Engineer: Which surface does this 66-residue minibinder cover on the proteolytic domain of Lon protease from Ureaplasma parvum serovar 3?

Target: TTIPGIVNGMAYTAAGGDLLPIEVNHSTNGKGGNVTITGNLEKTMNESVSVALGFVKANADKYGIDTKKVSFKEIDIHVHVPSGGIPKDGPSAGIAITTAIISSLSQRPVRTTLSMTGEIMLRGNVGIIGGVKEKVISAYRAGVREIILPIDDERYLEDVPKYILDDIKIHLVKHYDEVYNIVFGE

Starting binder: NPLNKLSEDDREEIREALRDFRERGGSFDELRRYIRRVIRRIARRSGLNFTDADIERILAAFIIFN

Backbone model:
């Protein structure tokens, strides 16, 4: 029972890991072509939104977005990351932002038991992130049972308690095509 | 908000330190210690009078999606 455009991002707080949702909506009621970003996002995170959007635009048909119904010139996109009072930076929400955009534009929800972390590159490569141990432990405690991580972070899984690794599915990816298939595939 | 007192060059120095740490690897405690040192060095160089709480707010903002 999920709403399209919401994806569990994996955050890294002073107290350890936490899940933070990435929320994306779109509308046709404005001038079109605008992207609004809220949630107190700093430069790197704003750039991740721009990279994610550019990547989705270039690959919209491949990712199940009907470009005859969805014209990027005619829609406005809003990306929000709660809470608005907490400044947020870093690249590791890149694939979550990408997935939330696709989820919104294709109207396909993402399962709430899945979380993800990874930097999105313009051509779809998924880059290394920090805080694997803390992110995996906190996601598991929050009820997540499936996690998507960059393959370059594989070595940090040895720091995660075995009972968690035995009860969670870890997907190691190097390209967003793999993320798309895990999230939306059959 | 102590982030607003940092120049763009200061902010980029913190981001570069985080990139370097991601590639090198290390524990959460090591990351926090390293980035705190970077923030303190920036503050001294720029004459910024940050409390310990200010440093923790800056750190938290930059590491949240590291």
């Amino acid at each position: 029972t999920t709403i399209p455009g919401i994806v569990n991002g994996m955050a890294y707080t002073a107290a350890g890991g936490d899940l933070l949702p990435i929320e994306v909506n779109h509308s046709t009621n404005g001038k079109g072509g605008n992207v609004t970003i809220t949630g107190n996002l700093e430069k790197t995170m704003n750039e991740s939104v721009s990279v994610a959007l550019g990547f989705v635009k270039a690959n919209a048909d491949k990712y199940g977005i009907d470009t005859k119904k969805v014209s990027f010139k005619e829609i406005d996109i809003h990306v929000h990351v709660p809470s608005g009072g907490i400044p947020k930076d870093g690249p590791s929400a890149g694939i979550a932002i990408t997935t939330a955009i696709i989820s919104s534009l294709s109207q396909r929800p993402v399962r709430t038991t899945l979380s993800m972390t990874g930097e999105i590159m313009l051509r779809g490569n998924v880059g290394i992130i920090g805080g694997v141990k803390e992110k995996v432990i906190s996601a598991y405690r929050a009820g997540v049972r499936e996690i998507i991580l960059p393959i370059d972070d594989e070595r940090y899984l040895e720091d995660v308690p075995k009972y968690i690794l035995d009860d969670i599915k870890i997907h190691l990816v190097k390209h967003y095509d793999e993320v798309y298939n895990i999230v939306f595939g059959e | 908000n102590p982030l607003n007192k940092l120049s763009e060059d200061d902010r980029e120095e913190i981001r570069e330190a985080l990139r370097d740490f991601r590639e090198r690897g290390g524990s959460f405690d090591e990351l926090r210690r390293y980035i705190r040192r970077v923030i303190r060095r920036i503050a001294r160089r720029s004459g910024l009078n940050f409390t310990d709480a200010d440093i923790e707010r800056i750190l938290a903002a930059f590491i949240i999606f590291n």

Analyst: It covers a patch of loops, strands and helices, including the target's Tyr12, Glu42 to Met45 and Pro87 to Ala93. All structures and outcomes here are computed, with no experimental check.

Engineer: In the first round, would you expect R32K+I63V to destabilise the complex?

Analyst: Yes, it is likely much less stable, with no reliable pose. Binder Arg32 only grazes target Ala14, and binder Ile63 rests on target Tyr12. These contacts don't explain why such mild replacements cost so much.

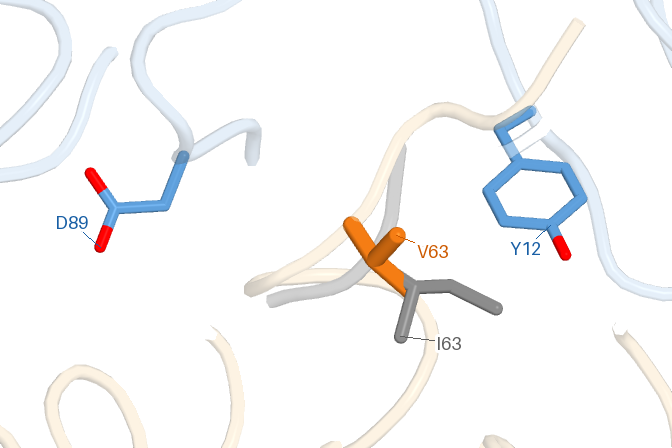
I63V on the earlier pose near target Tyr12 and Asp89, with the old side chain gray, the new orange and target residues blue. The close-ups each come from a single predicted structure, whose polar contacts are dashed; the text goes by what most predictions agree on, which may be fewer bonds.

Engineer: Does R15Y+F28M make a better or worse binder?

Analyst: A far worse one, with no dependable predicted pose. Binder Arg15 forms a salt bridge with target Asp89, which tyrosine cannot do. Methionine also removes binder Phe28's ring from target Tyr12, so either loss could matter.

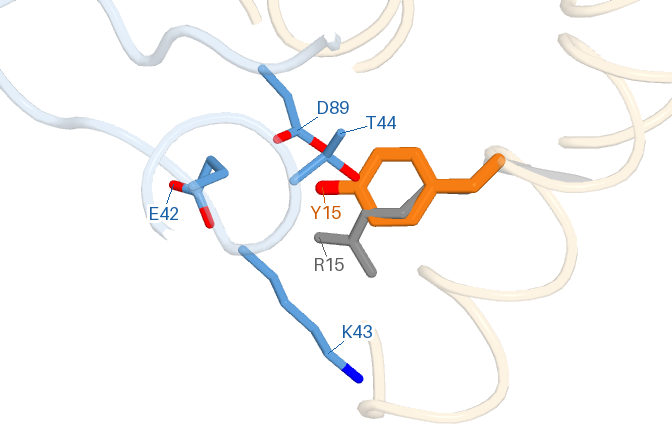
R15Y on the earlier pose, near target Glu42, Lys43, Thr44 and Asp89.

Engineer: Does F28R+R32K weaken or strengthen the association?

Analyst: It is predicted to weaken it greatly, leaving the placement uncertain. Binder Phe28 lies against target Tyr12 and Glu134, and a flexible, charged arginine may substitute poorly, though R32K clouds the attribution.

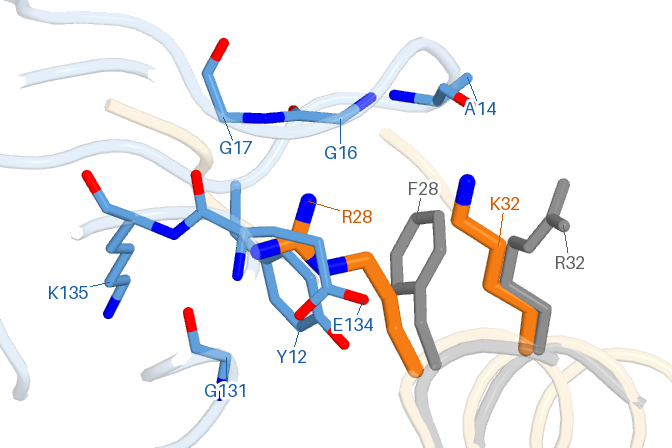
F28R+R32K on the earlier pose, near target Tyr12, Ala14 and Glu134.

Engineer: Is R15K+R22N worth pursuing?

Analyst: No, predicted binding is far worse, without a settled pose. Lysine keeps binder Arg15's charge but may not reproduce its bonds to target Thr44 and Asp89. Asparagine may be too short to reach target Pro91 and Ile129 as binder Arg22 does.

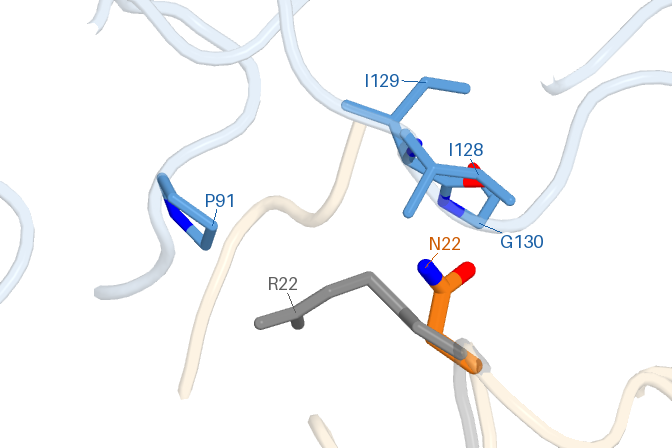
R22N on the earlier pose, near target Pro91 and Ile129.

Engineer: How would L3Q+R11E change engagement with the target?

Analyst: Modelled engagement weakens sharply, and no clear pose emerges. Binder Arg11 pairs with target Glu42, so reversing its charge probably brings repulsion. Glutamine also puts a polar group where binder Leu3 meets target Pro87.

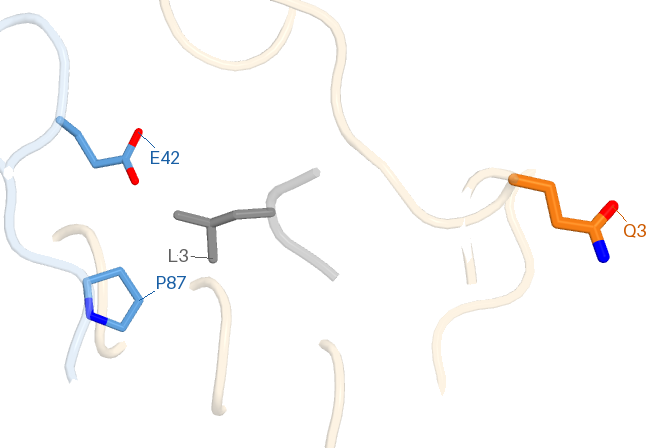
L3Q on the earlier pose, near target Glu42 and Pro87.

Engineer: If E8W+R15K were the only difference from the running best, would binding remain the same?

Analyst: No, it is expected to fall steeply, with the pose unresolved. Binder Glu8 only brushes target Lys43. A second setback involving R15K suggests that arginine's broad, hydrogen-bonding tip matters, although the bulky tryptophan could contribute.

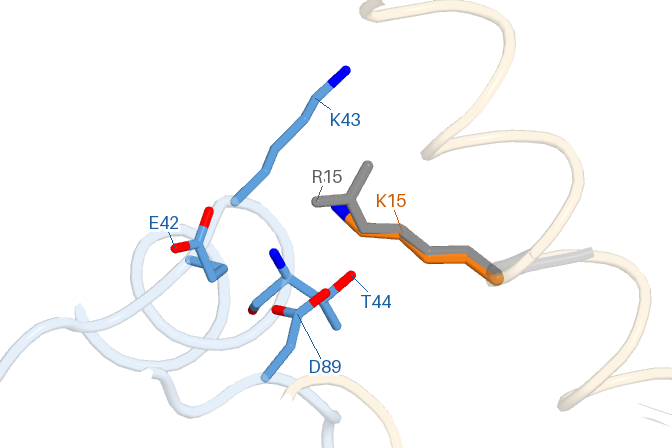
R15K on the earlier pose, near target Glu42, Lys43, Thr44 and Asp89.

Engineer: Would you expect E8D+R22A to destabilise the complex?

Analyst: Yes, severe destabilisation is likely, with no trustworthy pose. Binder Glu8 is peripheral, so the likelier cause is trimming binder Arg22 away from target Pro91 and Ile129.

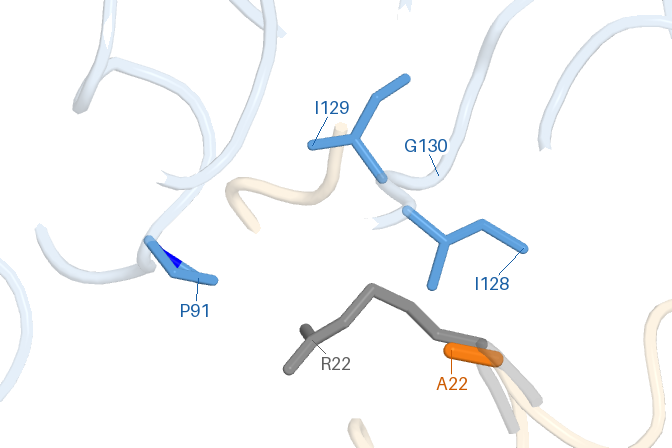
R22A on the earlier pose, near target Pro91 and Ile129.

Engineer: Is the binder better or worse with I63V+N66Y?

Analyst: Better, by prediction, and this becomes the running best. Binder Val63 still touches target Tyr12. Binder Tyr66 gives up asparagine's contact with that residue, keeps the backbone hydrogen bonds to target Ser92, Gly130 and Lys135, and adds packing against Gly130, whose lack of a side chain may leave room for a ring.

Elsewhere, binder Arg15 and Arg22 gain salt bridges to target Glu42 and Glu119 respectively, while losing target Thr44 and Ile129. Neither replacement can take sole credit.

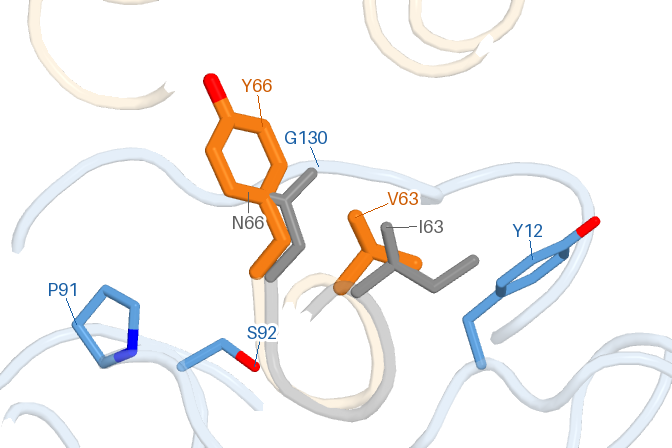
I63V+N66Y near target Tyr12, Pro91, Ser92 and Gly130.

Engineer: Does E12D+A60K weaken or strengthen the association?

Analyst: The predicted association is much weaker, and the pose is doubtful. Shortening binder Glu12 may strain its salt bridge with target Lys43. Lysine could also crowd target Tyr12 and Ala14, which binder Ala60 just skims.

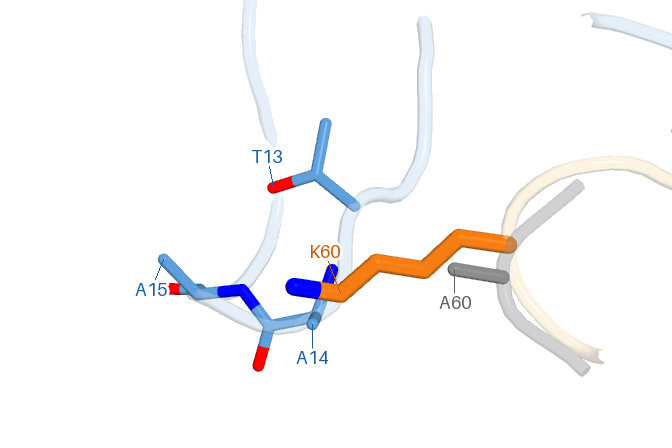
A60K on the earlier pose, near target Thr13, Ala14 and Ala15.

Engineer: Is R22A+Y66Q worth pursuing?

Analyst: No, it is predicted to bind far worse and has no convincing pose. Alanine cannot keep binder Arg22's bonds to target Glu119 and the Ile128 backbone, while glutamine removes the binder's ring beside target Gly130.

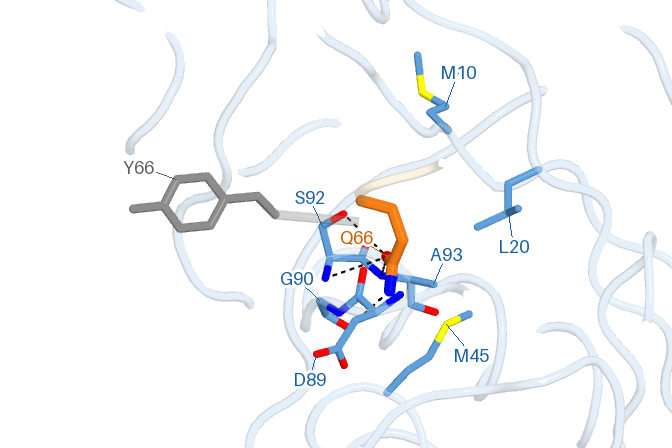
Y66Q with target Met10, Leu20, Met45, Asp89 and Ser92.

Engineer: How would E12A+R15F change engagement?

Analyst: It weakens greatly in the prediction. Binder Ala12 loses the salt bridge to target Lys43, and binder Phe15 merely leans on target Thr44 instead of pairing with Glu42 and Asp89. Binder Arg22's bridge to target Glu119 disappears too. This patch seems to need complementary charges.

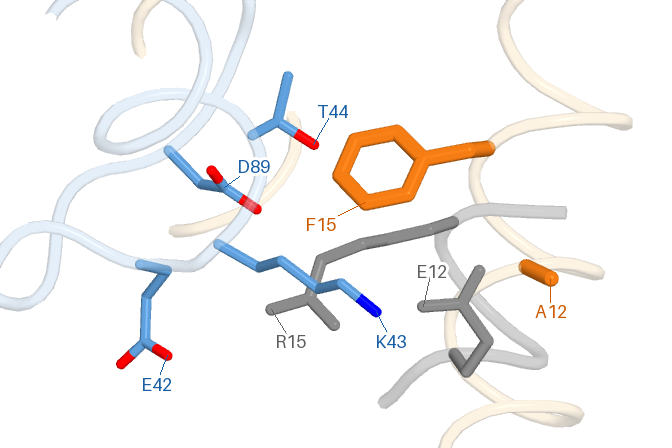
E12A+R15F near target Glu42, Lys43, Thr44 and Asp89.

Engineer: With only L3M+A61G changed, would binding remain the same?

Analyst: No, a large decrease is predicted, with no firm pose. Binder Leu3 and Ala61 both touch target Pro87. Glycine removes a methyl group and may loosen the binder's third helix where its backbone bonds to target Asp89, though methionine could also fit poorly.

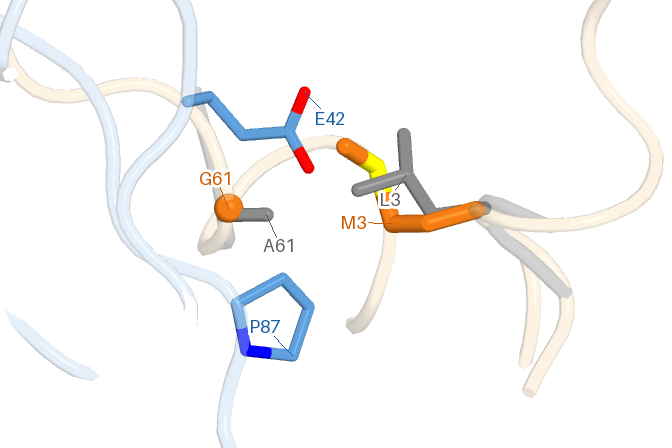
L3M+A61G on the earlier pose, near target Glu42 and Pro87.

Engineer: Would you expect R32K+I64T to destabilise the complex?

Analyst: No, stability likely stays about the same, so the running best stands. In the running best, binder Arg32 reaches target Tyr12 and Glu134; lysine keeps both but drops the hydrogen bond to Tyr12. Binder Thr64 loses isoleucine's packing against target Ala11, Tyr12 and Leu20, but gains a backbone bond to Asp89, which may compensate.

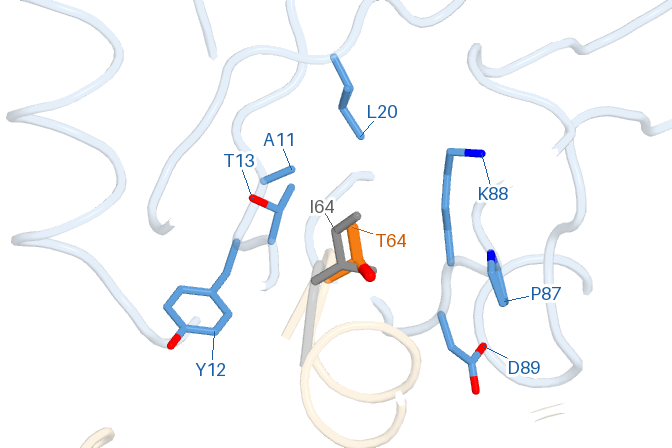
I64T near target Ala11, Tyr12, Leu20, Lys88 and Asp89.

Engineer: Does N1S+R22A give a better or worse binder?

Analyst: Far worse, by prediction, with no credible pose. Binder Asn1 touches target Pro87, but binder Arg22's bridge to target Glu119 looks the greater loss. Every variant shortening that arginine fares badly, though always alongside another replacement.

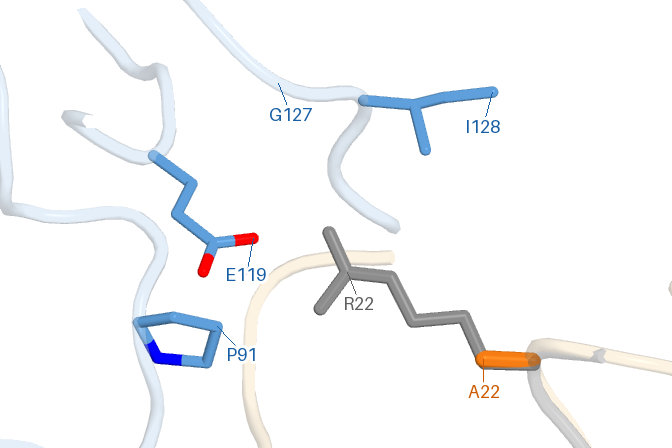
R22A on the earlier pose, near target Pro91, Glu119 and Ile128.

Engineer: Does A61I+Y66H weaken or strengthen the association?

Analyst: It is predicted to weaken it. Binder Ile61 keeps alanine's contacts with target Pro87 and Asp89. Binder His66 retains the backbone bonds but no longer packs against target Gly130, and binder Asn1 leaves target Pro87. The smaller ring or the bulkier isoleucine could be responsible.

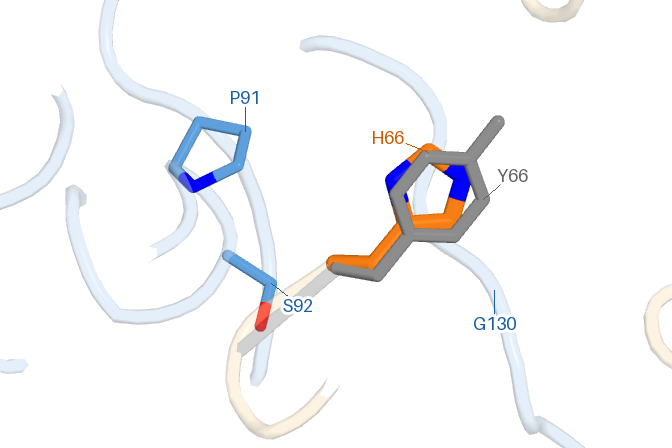
Y66H near target Pro91, Ser92 and Gly130.

Engineer: Is R32K+A61V worth pursuing?

Analyst: Yes, predicted binding improves, making this the running best. Binder Val61 keeps the contacts with target Pro87 and Asp89 and adds Lys88, suggesting a snugger fit. Binder Lys32 holds target Tyr12 but loses the Glu134 salt bridge, while binder Asp29 no longer sits near that like charge. Valine plausibly helps, but is not tried alone.

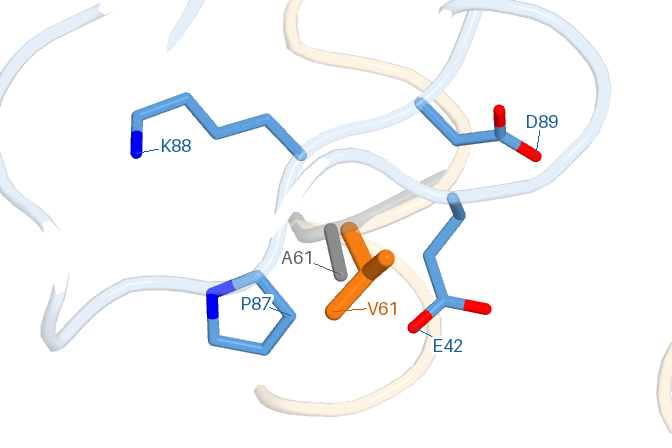
A61V near target Glu42, Pro87, Lys88 and Asp89.

Engineer: How would V61K+F65S change engagement?

Analyst: Predicted engagement collapses, leaving no reliable pose. Binder Phe65 nestles among target Met10, Ala11, Leu20, Met45 and Ala93, a nonpolar pocket that serine would probably leave empty. The new lysine may also be repelled by target Lys88.

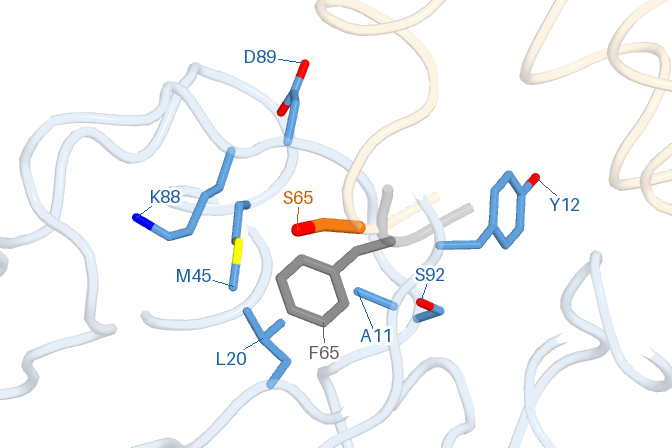
F65S near target Ala11, Leu20, Met45 and Ser92.

Engineer: Which design is best overall?

Analyst: The one carrying R32K+A61V+I63V+N66Y, which is predicted to bind far better than the start, with a confidently modelled interface.

Final binder: NPLNKLSEDDREEIREALRDFRERGGSFDELKRYIRRVIRRIARRSGLNFTDADIERILAVFVIFY

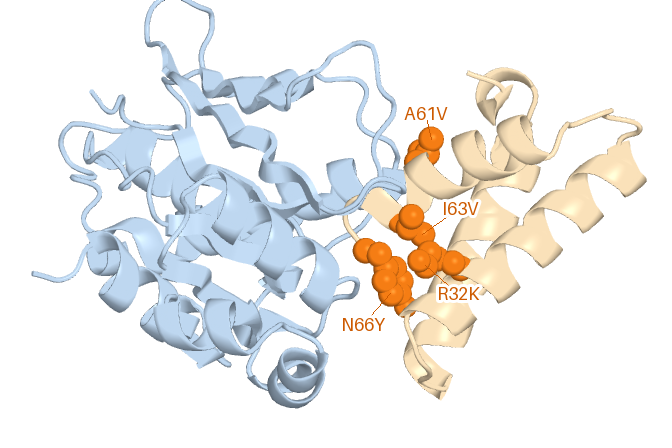
The final complex, with the target pale blue, the binder pale orange and the changed side chains as orange spheres.

Engineer: What does this target want from a binder?

Analyst: Paired replacements make individual roles tentative, but the predictions favor a tail anchored by backbone hydrogen bonds, with binder Phe65 in the nonpolar pocket and Tyr66 against target Gly130. They favor compact nonpolar residues such as valine at binder positions 61 and 63, binder Leu3 against target Pro87, and binder Phe28 against target Tyr12. Lysine at binder position 32 and threonine at 64 can be tolerated.

They also favor matched charges with enough reach: binder Arg11 and Arg15 for target Glu42, Arg15 also for target Asp89, binder Glu12 for target Lys43, and binder Arg22 for target Glu119. They disfavor shortening, neutralising or reversing those side chains, putting glycine or lysine at binder position 61, and stripping the rings from the binder's tail.